Engineer: The target is a phosphoglycerate mutase family protein from Paenibacillus.

Target sequence: MKIGLVRHFKVAYEPNHRWMTSEQFNQWVERYDLSDICVSAFLDGDVKWDVCLCSDLYRAAKTAEIIYKGPVIKTAQLREIGMSWTSQSKLRLHYYVWQMMARLAWYFSHPSQEESRRETVLRARQFIDRIEETYHQSNVLIVSHGAFMKCLTQELLRRGYKGKRPYKPENGKLYAYVKTN

Starting minibinder sequence: MTLEEFDARFNSIAYDLFTAGSDEGVDSAADRGRELLDQDEEEGTDEPFIAADILSYYLIDFDNP

Computed backbone of the complex, before any changes:
């Protein structure tokens, strides 16, 4: 069984105003989620992929439709780690600072984020369980997101798959994982 | 790179991101963060840098989450 992970193509969106309140940051995330992608070359490494699953977020689904010939299965299980703020703040911070705080809050499982780090790890494990159970002996292509792919990669390596562990997955690059005897 | 070098550079970058008062200051700090992660990945290590792996979530997706 071979598993391929691909991070979606880069999104073609830049905010008009980079310094944001927490509400404006949440609105930026929503607009980012609706934005189109910058298509680039894709090299599949001569593997025949039998099935493709992708995050249901537009940037990932669109990437999957471009790189895979055939039906693509969309799932919320492959979504990026969320970045949103339920508490209102009138402070205007750079949107990079809002993102860094969201990832820090996620890492420490702070309730400001909808999904905790433990819940994210469980989601990754449940997804790989589903793949191994449903698509055993198949080559599975998966289109997801930068931070969630690190969780998927960690879980694959923990299960004895062989492959690279990038700190920063490149957009549109194939990362292959093989479980051998 | 040593873990001490990584931690010192990351802490400087994070401090500058939190304290920058301009787009130029934020962009400079973010560029240094991307360079730090690229250099650490290229040089590699025989053992996982758990702190480096954790901290890379902070720097990974500013423009393209």
């Amino acid at each position: 069984m071979k598993i391929g992970l691909v991070r979606h193509f880069k999104v073609a969106y830049e905010p008009n105003h980079r310094w944001m309140t927490s509400e404006q940051f949440n609105q930026w995330v929503e607009r980012y989620d609706l934005s189109d992608i910058c298509v680039s070359a894709f090299l599949d490494g001569d593997v025949k992929w039998d099935v493709c699953l992708c995050s249901d977020l537009y940037r990932a689904a669109k990437t999957a439709e471009i790189i895979y010939k055939g039906p693509v299965i969309k799932t919320a299980q492959l979504r990026e780690i969320g970045m949103s703020w339920t508490s209102q703040s009138k402070l205007r911070l750079h949107y990079y600072v809002w993102q860094m705080m969201a990832r820090l809050a996620w890492y420490f499982s702070h309730p400001s984020q909808e999904e905790s780090r433990r819940e994210t790890v469980l989601r990754a494990r449940q997804f790989i369980d589903r793949i191994e159970e449903t698509y055993h002996q198949s080559n599975v292509l998966i289109v997801s997101h930068g931070a969630f792919m690190k969780c998927l990669t960690q879980e694959l390596l923990r299960r004895g798959y062989k492959g690279k562990r990038p700190y920063k997955p490149e957009n549109g690059k194939l990362y292959a994982y093989v479980k051998t005897n | 790179m040593t873990l001490e070098e990584f931690d010192a550079r990351f802490n400087s970058i994070a401090y500058d991101l939190f304290t920058a008062g301009s787009d130029e200051g934020v962009d400079s700090a973010a560029d240094r963060g991307r360079e730090l992660l690229d250099q650490d990945e290229e040089e590699g290590t025989d053992e996982p840098f758990i702190a480096a792996d954790i901290l890379s979530y902070y720097l990974i997706d500013f423009d393209n989450p």

Analyst: All structures and outcomes here come from comparing computed predictions, not from measurements.

Engineer: Does A30V/Y57W/F62V compromise binding relative to the starting design?

Analyst: No, it's a large predicted improvement, and this becomes the best design so far. Binder Trp57 keeps tyrosine's contacts with target Trp106, Ala147 and Lys150, adding Tyr107 and Cys151. Both new valines touch target Tyr96, as their predecessors do, though position 62 loses target Gln99. No single mutation can take the credit.

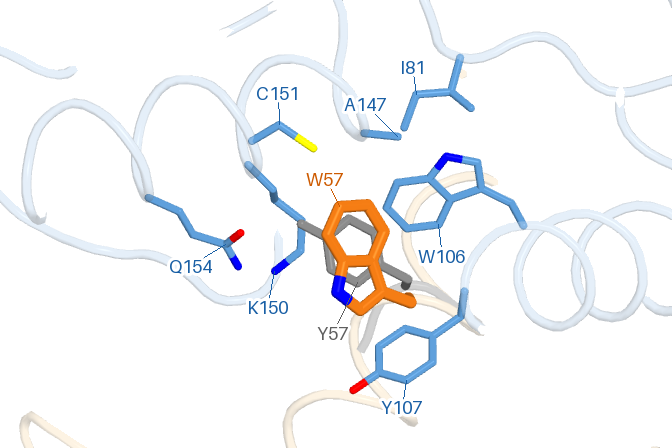
Y57W near target Trp106, Tyr107, Lys150 and Cys151, with the old side chain gray, the new one orange and target residues blue. Only one of the repeated predictions is pictured each time, with dashes for its possible hydrogen bonds; the text follows the consensus of the predictions, so the two can differ.

Engineer: Does adding A52M disrupt association with the target?

Analyst: Yes, predicted association weakens, so alanine stays. Either residue at this helix 3 position only grazes target Tyr167, and binder Pro48 loses its contact with that ring. The longer side chain appears to buy no extra packing.

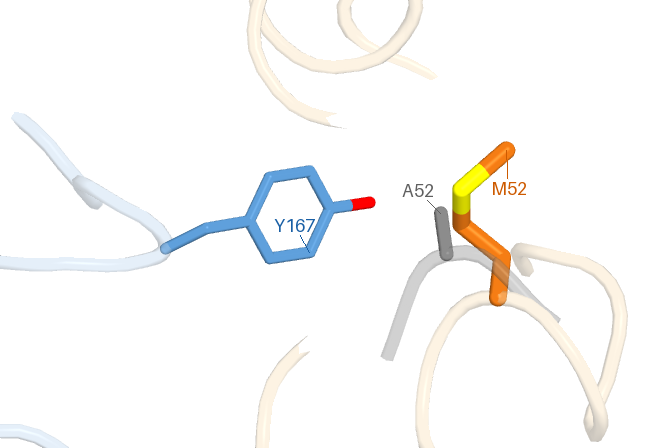
A52M beside target Tyr167.

Engineer: Does the D23Y mutant hold on more tightly?

Analyst: Seemingly not; its predicted grip loosens greatly. Binder Asp23, in helix 2, forms a salt bridge with target Arg18 and a hydrogen bond to Trp19. Tyrosine lies against both but makes neither bond, suggesting that packing cannot replace those polar interactions.

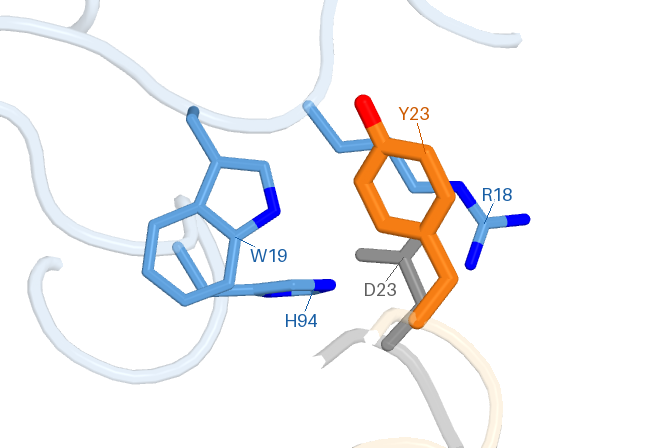
D23Y with target Arg18, Trp19 and His94.

Engineer: Does A20L/D23K/I54F compromise binding relative to the best design so far?

Analyst: Yes, predicted binding suffers badly, and the mutant has no reliable placement. Beforehand, the binder's loop residue Ala20 brushes target Trp19, and its Ile54, in helix 3, meets target Tyr107. Lysine at 23 would put a positive charge near target Arg18, a plausible penalty, but the three effects can't be separated.

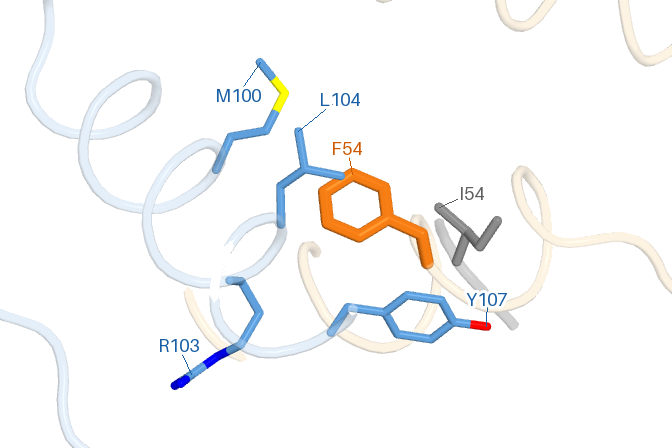
I54F near target Met100, Leu104 and Tyr107.

Engineer: Does L17A/L37M/L59K disrupt association?

Analyst: Yes, severely in the prediction, leaving the new contacts uncertain. Binder Leu17, in helix 1, originally touches target Met100, binder Leu37 meets target Tyr167, and binder Leu59 skims target Met100 and Lys168. Shrinking one leucine and charging another may cost hydrophobic packing, either at the interface or within the binder.

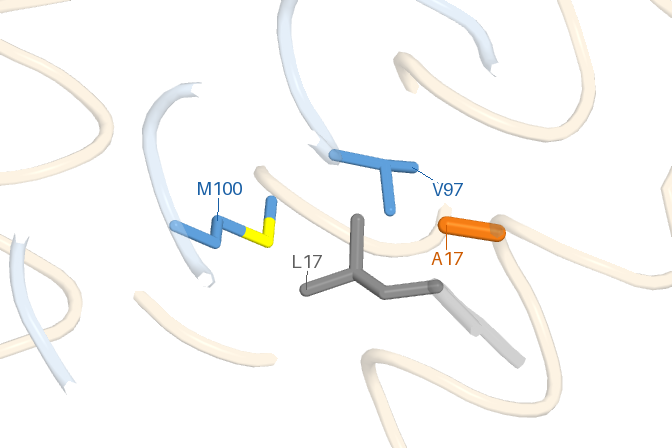
L17A beside target Val97 and Met100.

Engineer: Does R34P/V62A/N64V give a tighter hold?

Analyst: Seemingly not; the modelled hold is far looser, with no trustworthy bound arrangement. Asn64, in the binder's tail, hydrogen-bonds to target Tyr32 and the Val11 backbone, which a valine side chain cannot do. Alanine at 62 offers target Tyr96 less surface. Proline at 34 removes a positive charge near target Lys168 but may break helix 2. Any of these could contribute.

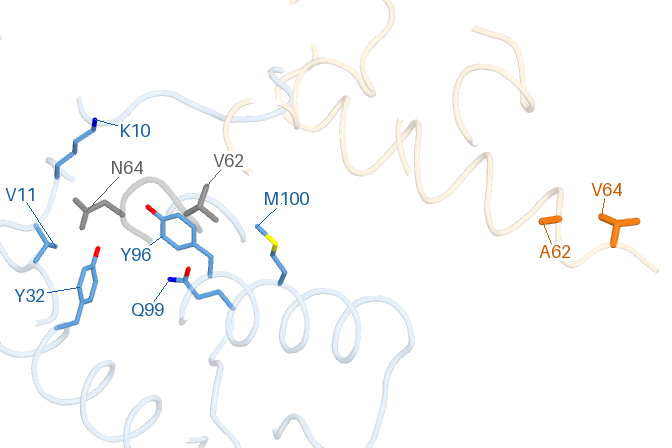
N64V and V62A, laid onto the earlier design's pose, near target Lys10, Val11, Tyr32 and Tyr96.

Engineer: Does V30W/V62R/P65M compromise binding?

Analyst: Yes, computed binding is much worse, and the binder can't be placed with confidence. Its Val30 and Val62 both rest against target Tyr96, so much larger residues might crowd that ring. Replacing binder Pro65, which sits against target Tyr32, might also loosen the tail.

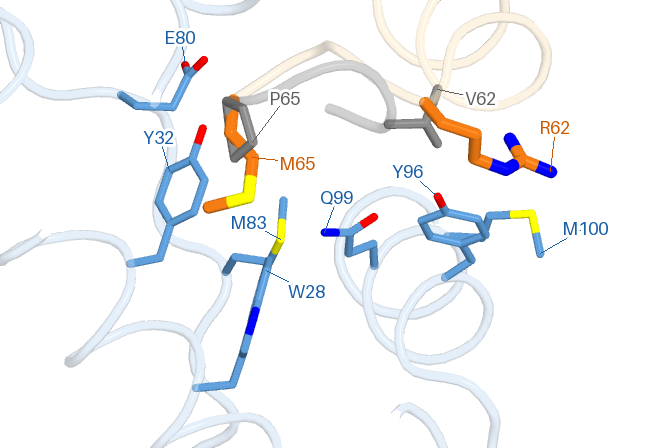
P65M and V62R among target Trp28, Tyr32, Met83 and Tyr96.

Engineer: Does D40Y disrupt association?

Analyst: No, association is predicted to improve, and the mutation is carried forward. Binder Asp40, in helix 2, hydrogen-bonds to target Tyr167, whereas Tyr40 has no consistent partner. Binder Asp38 now bonds to that ring, and binder Leu17 and Phe18 gain target Val97 and Met100, respectively. Other contacts disappear, so the benefit may be indirect; the tyrosine's own contacts don't explain it.

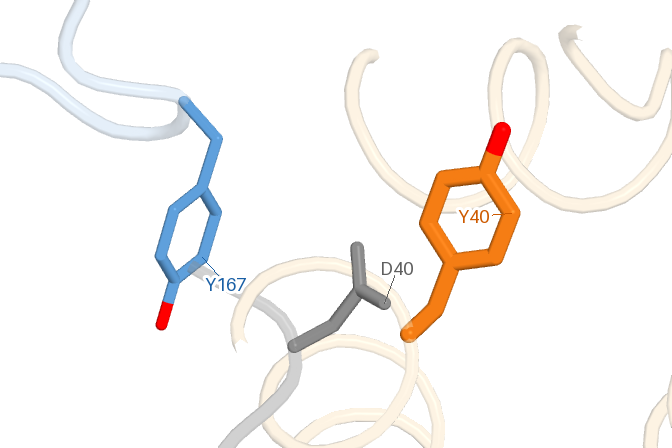
D40Y beside target Tyr167.

Engineer: Does the L17M/D23L/Y58I mutant hold on more tightly?

Analyst: Seemingly not; its predicted grip loosens. Binder Leu23 gives up the bonds to target Arg18 and Trp19, and binder Met17 keeps target Met100 but loses Val97. In helix 3, Ile58 touches target Met100 and Leu104 but lacks tyrosine's hydrogen bond to the target's Tyr96 backbone. Losing Asp23 is a likely contributor, given D23Y.

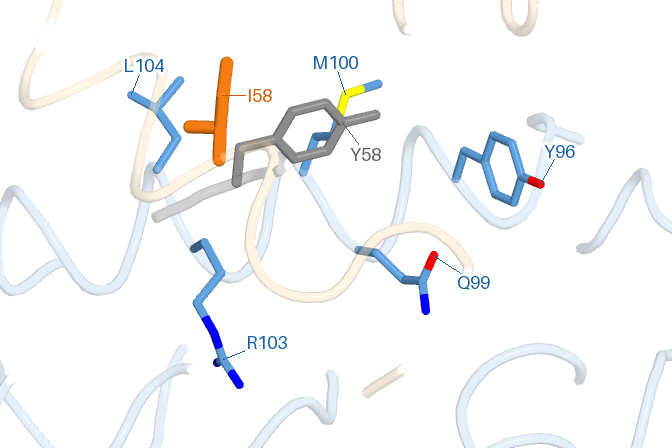
Y58I with target Tyr96, Gln99, Met100 and Leu104.

Engineer: Does Y58F alone compromise binding?

Analyst: No, it's predicted to roughly match the best design so far, which keeps Tyr58. Phenylalanine still lies against target Tyr96 and Met100, without the backbone hydrogen bond or the Gln99 contact. The hydroxyl therefore looks dispensable, although new contacts elsewhere may compensate.

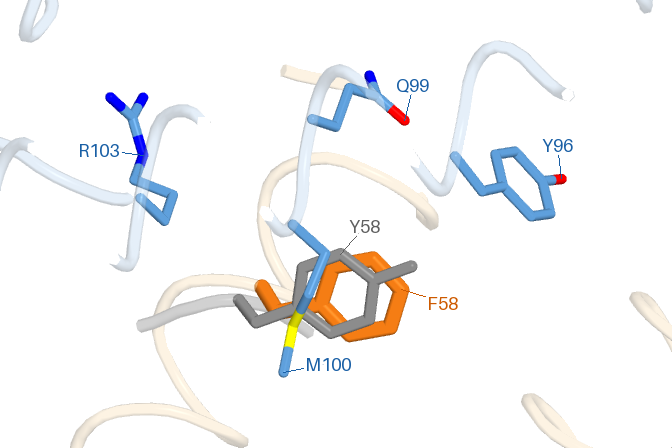
Y58F near target Tyr96, Gln99 and Met100.

Engineer: Does L37P/Y58Q/D61E disrupt association?

Analyst: Yes, modelled association weakens, and the binder shifts position. Its Pro37 loses target Tyr167 and may distort helix 2. Binder Gln58 trades ring packing against target Tyr96 for hydrogen bonds to Gln99 and Arg103. At binder position 61, the salt bridge moves from target Arg103 to Arg7. The new polar bonds apparently don't offset the combined losses.

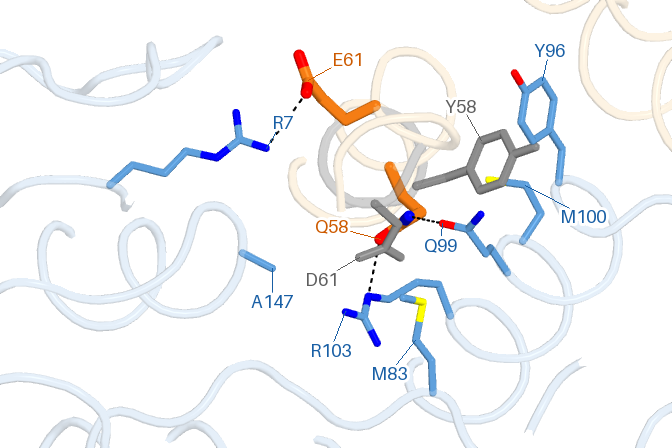
Y58Q and D61E among target Arg7, Tyr96, Gln99 and Arg103.

Engineer: Does D53Q tighten the hold?

Analyst: Seemingly not; the expected hold is looser. Binder Asp53, in helix 3, touches and hydrogen-bonds to target Tyr107, while glutamine only brushes target Gln154. Farther away, binder Asn64 loses its bonds to target Val11 and Tyr32. A carboxylate may suit this spot better than a neutral amide.

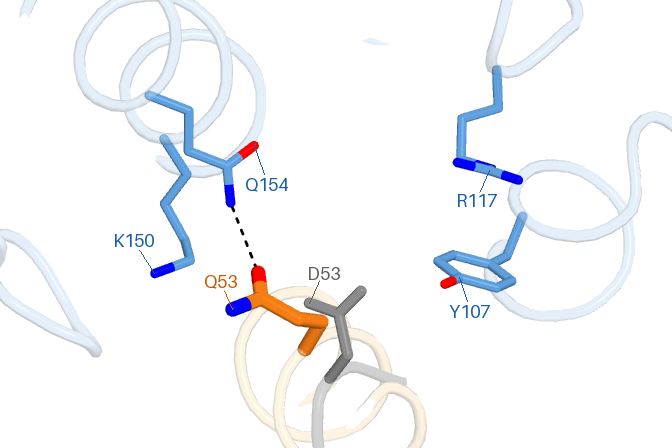
D53Q near target Tyr107, Arg117, Lys150 and Gln154.

Engineer: Does L17W/E41F/I50V compromise binding?

Analyst: Yes, predicted binding declines. Binder Trp17 touches target Met100 but loses Val97, and neighbouring binder Phe18 loses target Met100. Binder position 41 still meets target Tyr167, and position 50 still just grazes target Tyr107. Tryptophan may fit the hydrophobic patch poorly, though this mutant doesn't isolate it.

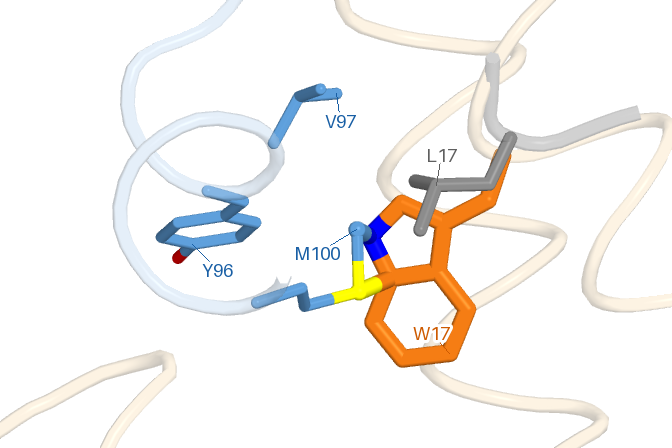
L17W beside target Tyr96, Val97 and Met100.

Engineer: Does D53E disrupt association?

Analyst: No, computed association is about the same, and Asp53 stays. Glutamate keeps contact with target Tyr107 but not the hydrogen bond. Since glutamine is similar in size and fares worse, the negative charge or the retained packing probably matters more than that bond.

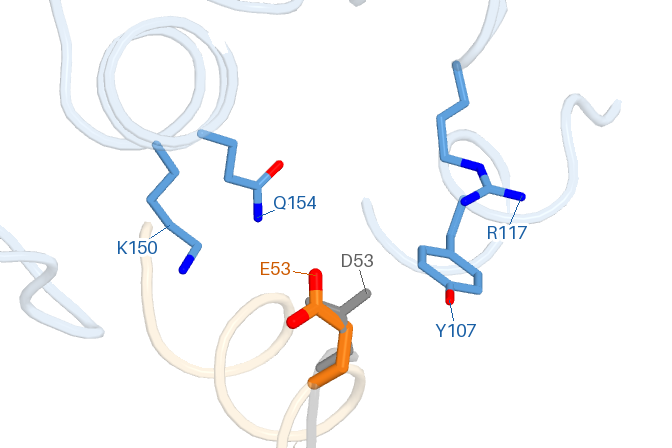
D53E with target Tyr107, Arg117, Lys150 and Gln154.

Engineer: Does the I60R mutant hold on more tightly?

Analyst: Seemingly not; its predicted grip is far weaker. Binder Ile60, in helix 3, nestles against target Gly146, Ala147 and Lys168, with a backbone hydrogen bond to Arg7. Arginine reaches the target's Tyr167 backbone but loses Gly146, Ala147 and Arg7, and brings its charge close to target Lys150. Repulsion and lost packing are both plausible causes.

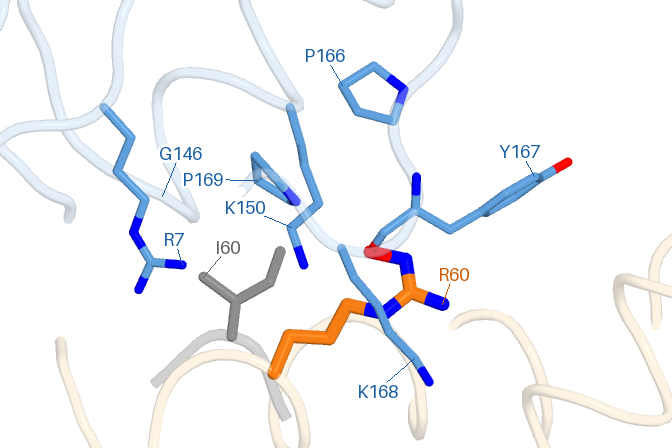
I60R among target Arg7, Gly146, Lys150, Tyr167 and Lys168.

Engineer: Does P65F compromise binding?

Analyst: No, predicted binding is about level, so proline stays. At the binder's C-terminus, phenylalanine keeps target His8 and Tyr32, adds packing with Trp28, Val29 and Met83, and gains backbone hydrogen bonds to Tyr32 and Arg59. Meanwhile binder Leu17, Phe18 and Ile54 each lose a hydrophobic contact, which may cancel the gain.

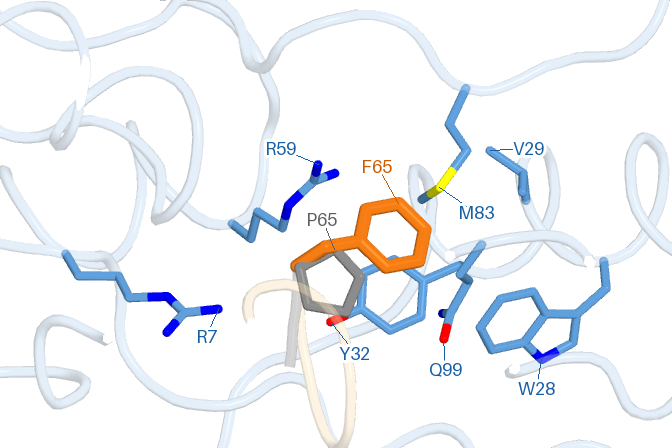
P65F near target Trp28, Val29, Tyr32 and Met83.

Engineer: Does W57Y disrupt association?

Analyst: No, it promotes association in the prediction, and it is kept. Binder Tyr57 retains target Ile81, Trp106, Tyr107, Ala147, Lys150 and Cys151, losing only Arg103. Binder Tyr40 and Ser56 replace Leu37 and Asp38 against target Tyr167, and binder Phe10 reaches target Met100. The smaller ring may let the binder settle better. This restores the starting residue, hinting that tryptophan doesn't drive the first mutant's gain, though the background now differs.

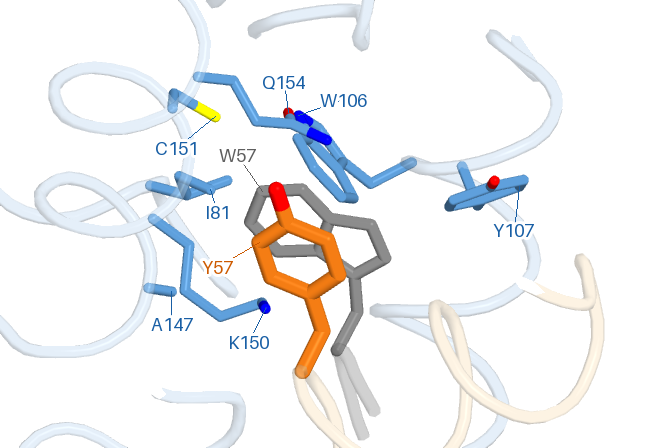
W57Y among target Ile81, Trp106, Tyr107 and Lys150.

Engineer: Does Y57F give a tighter hold?

Analyst: Seemingly not; the modelled grip stays similar, and tyrosine remains. Phenylalanine keeps target Trp106, Ala147, Lys150 and Cys151 while losing Ile81 and Tyr107. The ring appears to do most of the work.

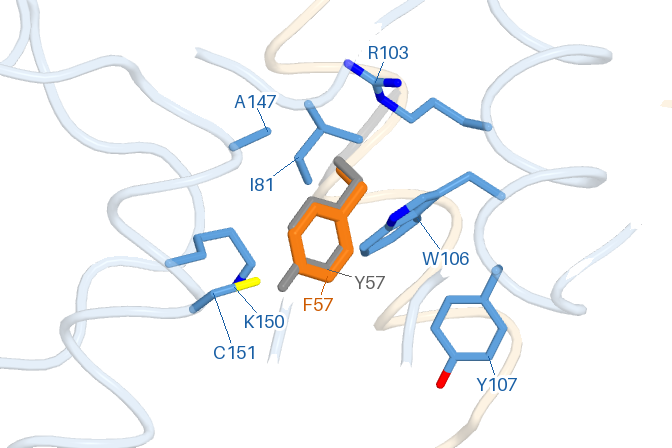
Y57F with target Trp106, Ala147, Lys150 and Cys151.

Engineer: Which design is best overall?

Analyst: The one carrying A30V/D40Y/F62V, with tyrosine back at 57. Its predicted binding is far better than the starting design's, and its interface is modelled with confidence.

Final sequence: MTLEEFDARFNSIAYDLFTAGSDEGVDSAVDRGRELLDQYEEEGTDEPFIAADILSYYLIDVDNP

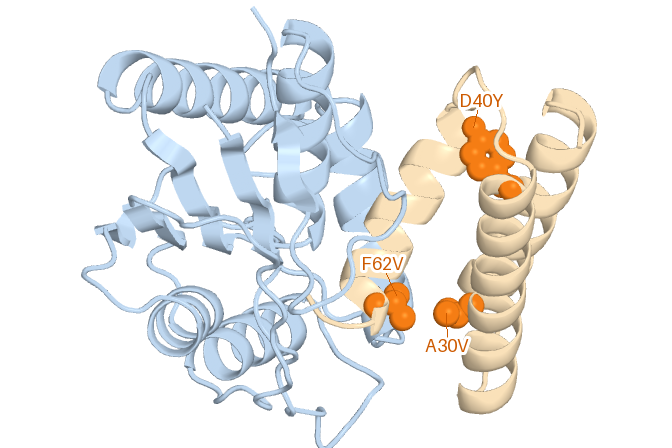
The whole final complex, with the target pale blue, the binder pale orange and the A30V/D40Y/F62V side chains as orange spheres.

Engineer: What does this target want from a binder?

Analyst: The predictions favor hydrophobic packing along helix 3, supported by well-placed acids. Binder position 57 suits tyrosine or phenylalanine against target Trp106, Ala147 and Lys150, and position 58 accepts either ring against target Tyr96 and Met100. Position 60 favors isoleucine over arginine beside target Gly146 and Ala147. Single mutations also support aspartate at 23, facing target Arg18 and Trp19, and either acid at 53, beside target Tyr107.

With less certainty, because the evidence comes from combined mutations and modelled contacts, they favor valines at 30 and 62 against target Tyr96, and binder Leu17, Phe18 and Ile54 over the target's Val97, Met100 and Leu104 patch. The same goes for binder Asp61, paired with target Arg103, and the hydrogen bonds of binder Asn64. Tyrosine at 40 helps for unclear reasons, while 65 tolerates proline or phenylalanine.

The predictions argue against removing the acids at 23 and 53, placing positive charge near target Lys150 or probably Arg18, and possibly putting proline in helix 2. Extra bulk is no dependable gain either: methionine at 52 and tryptophan at 57 both fare worse than the smaller residues kept there.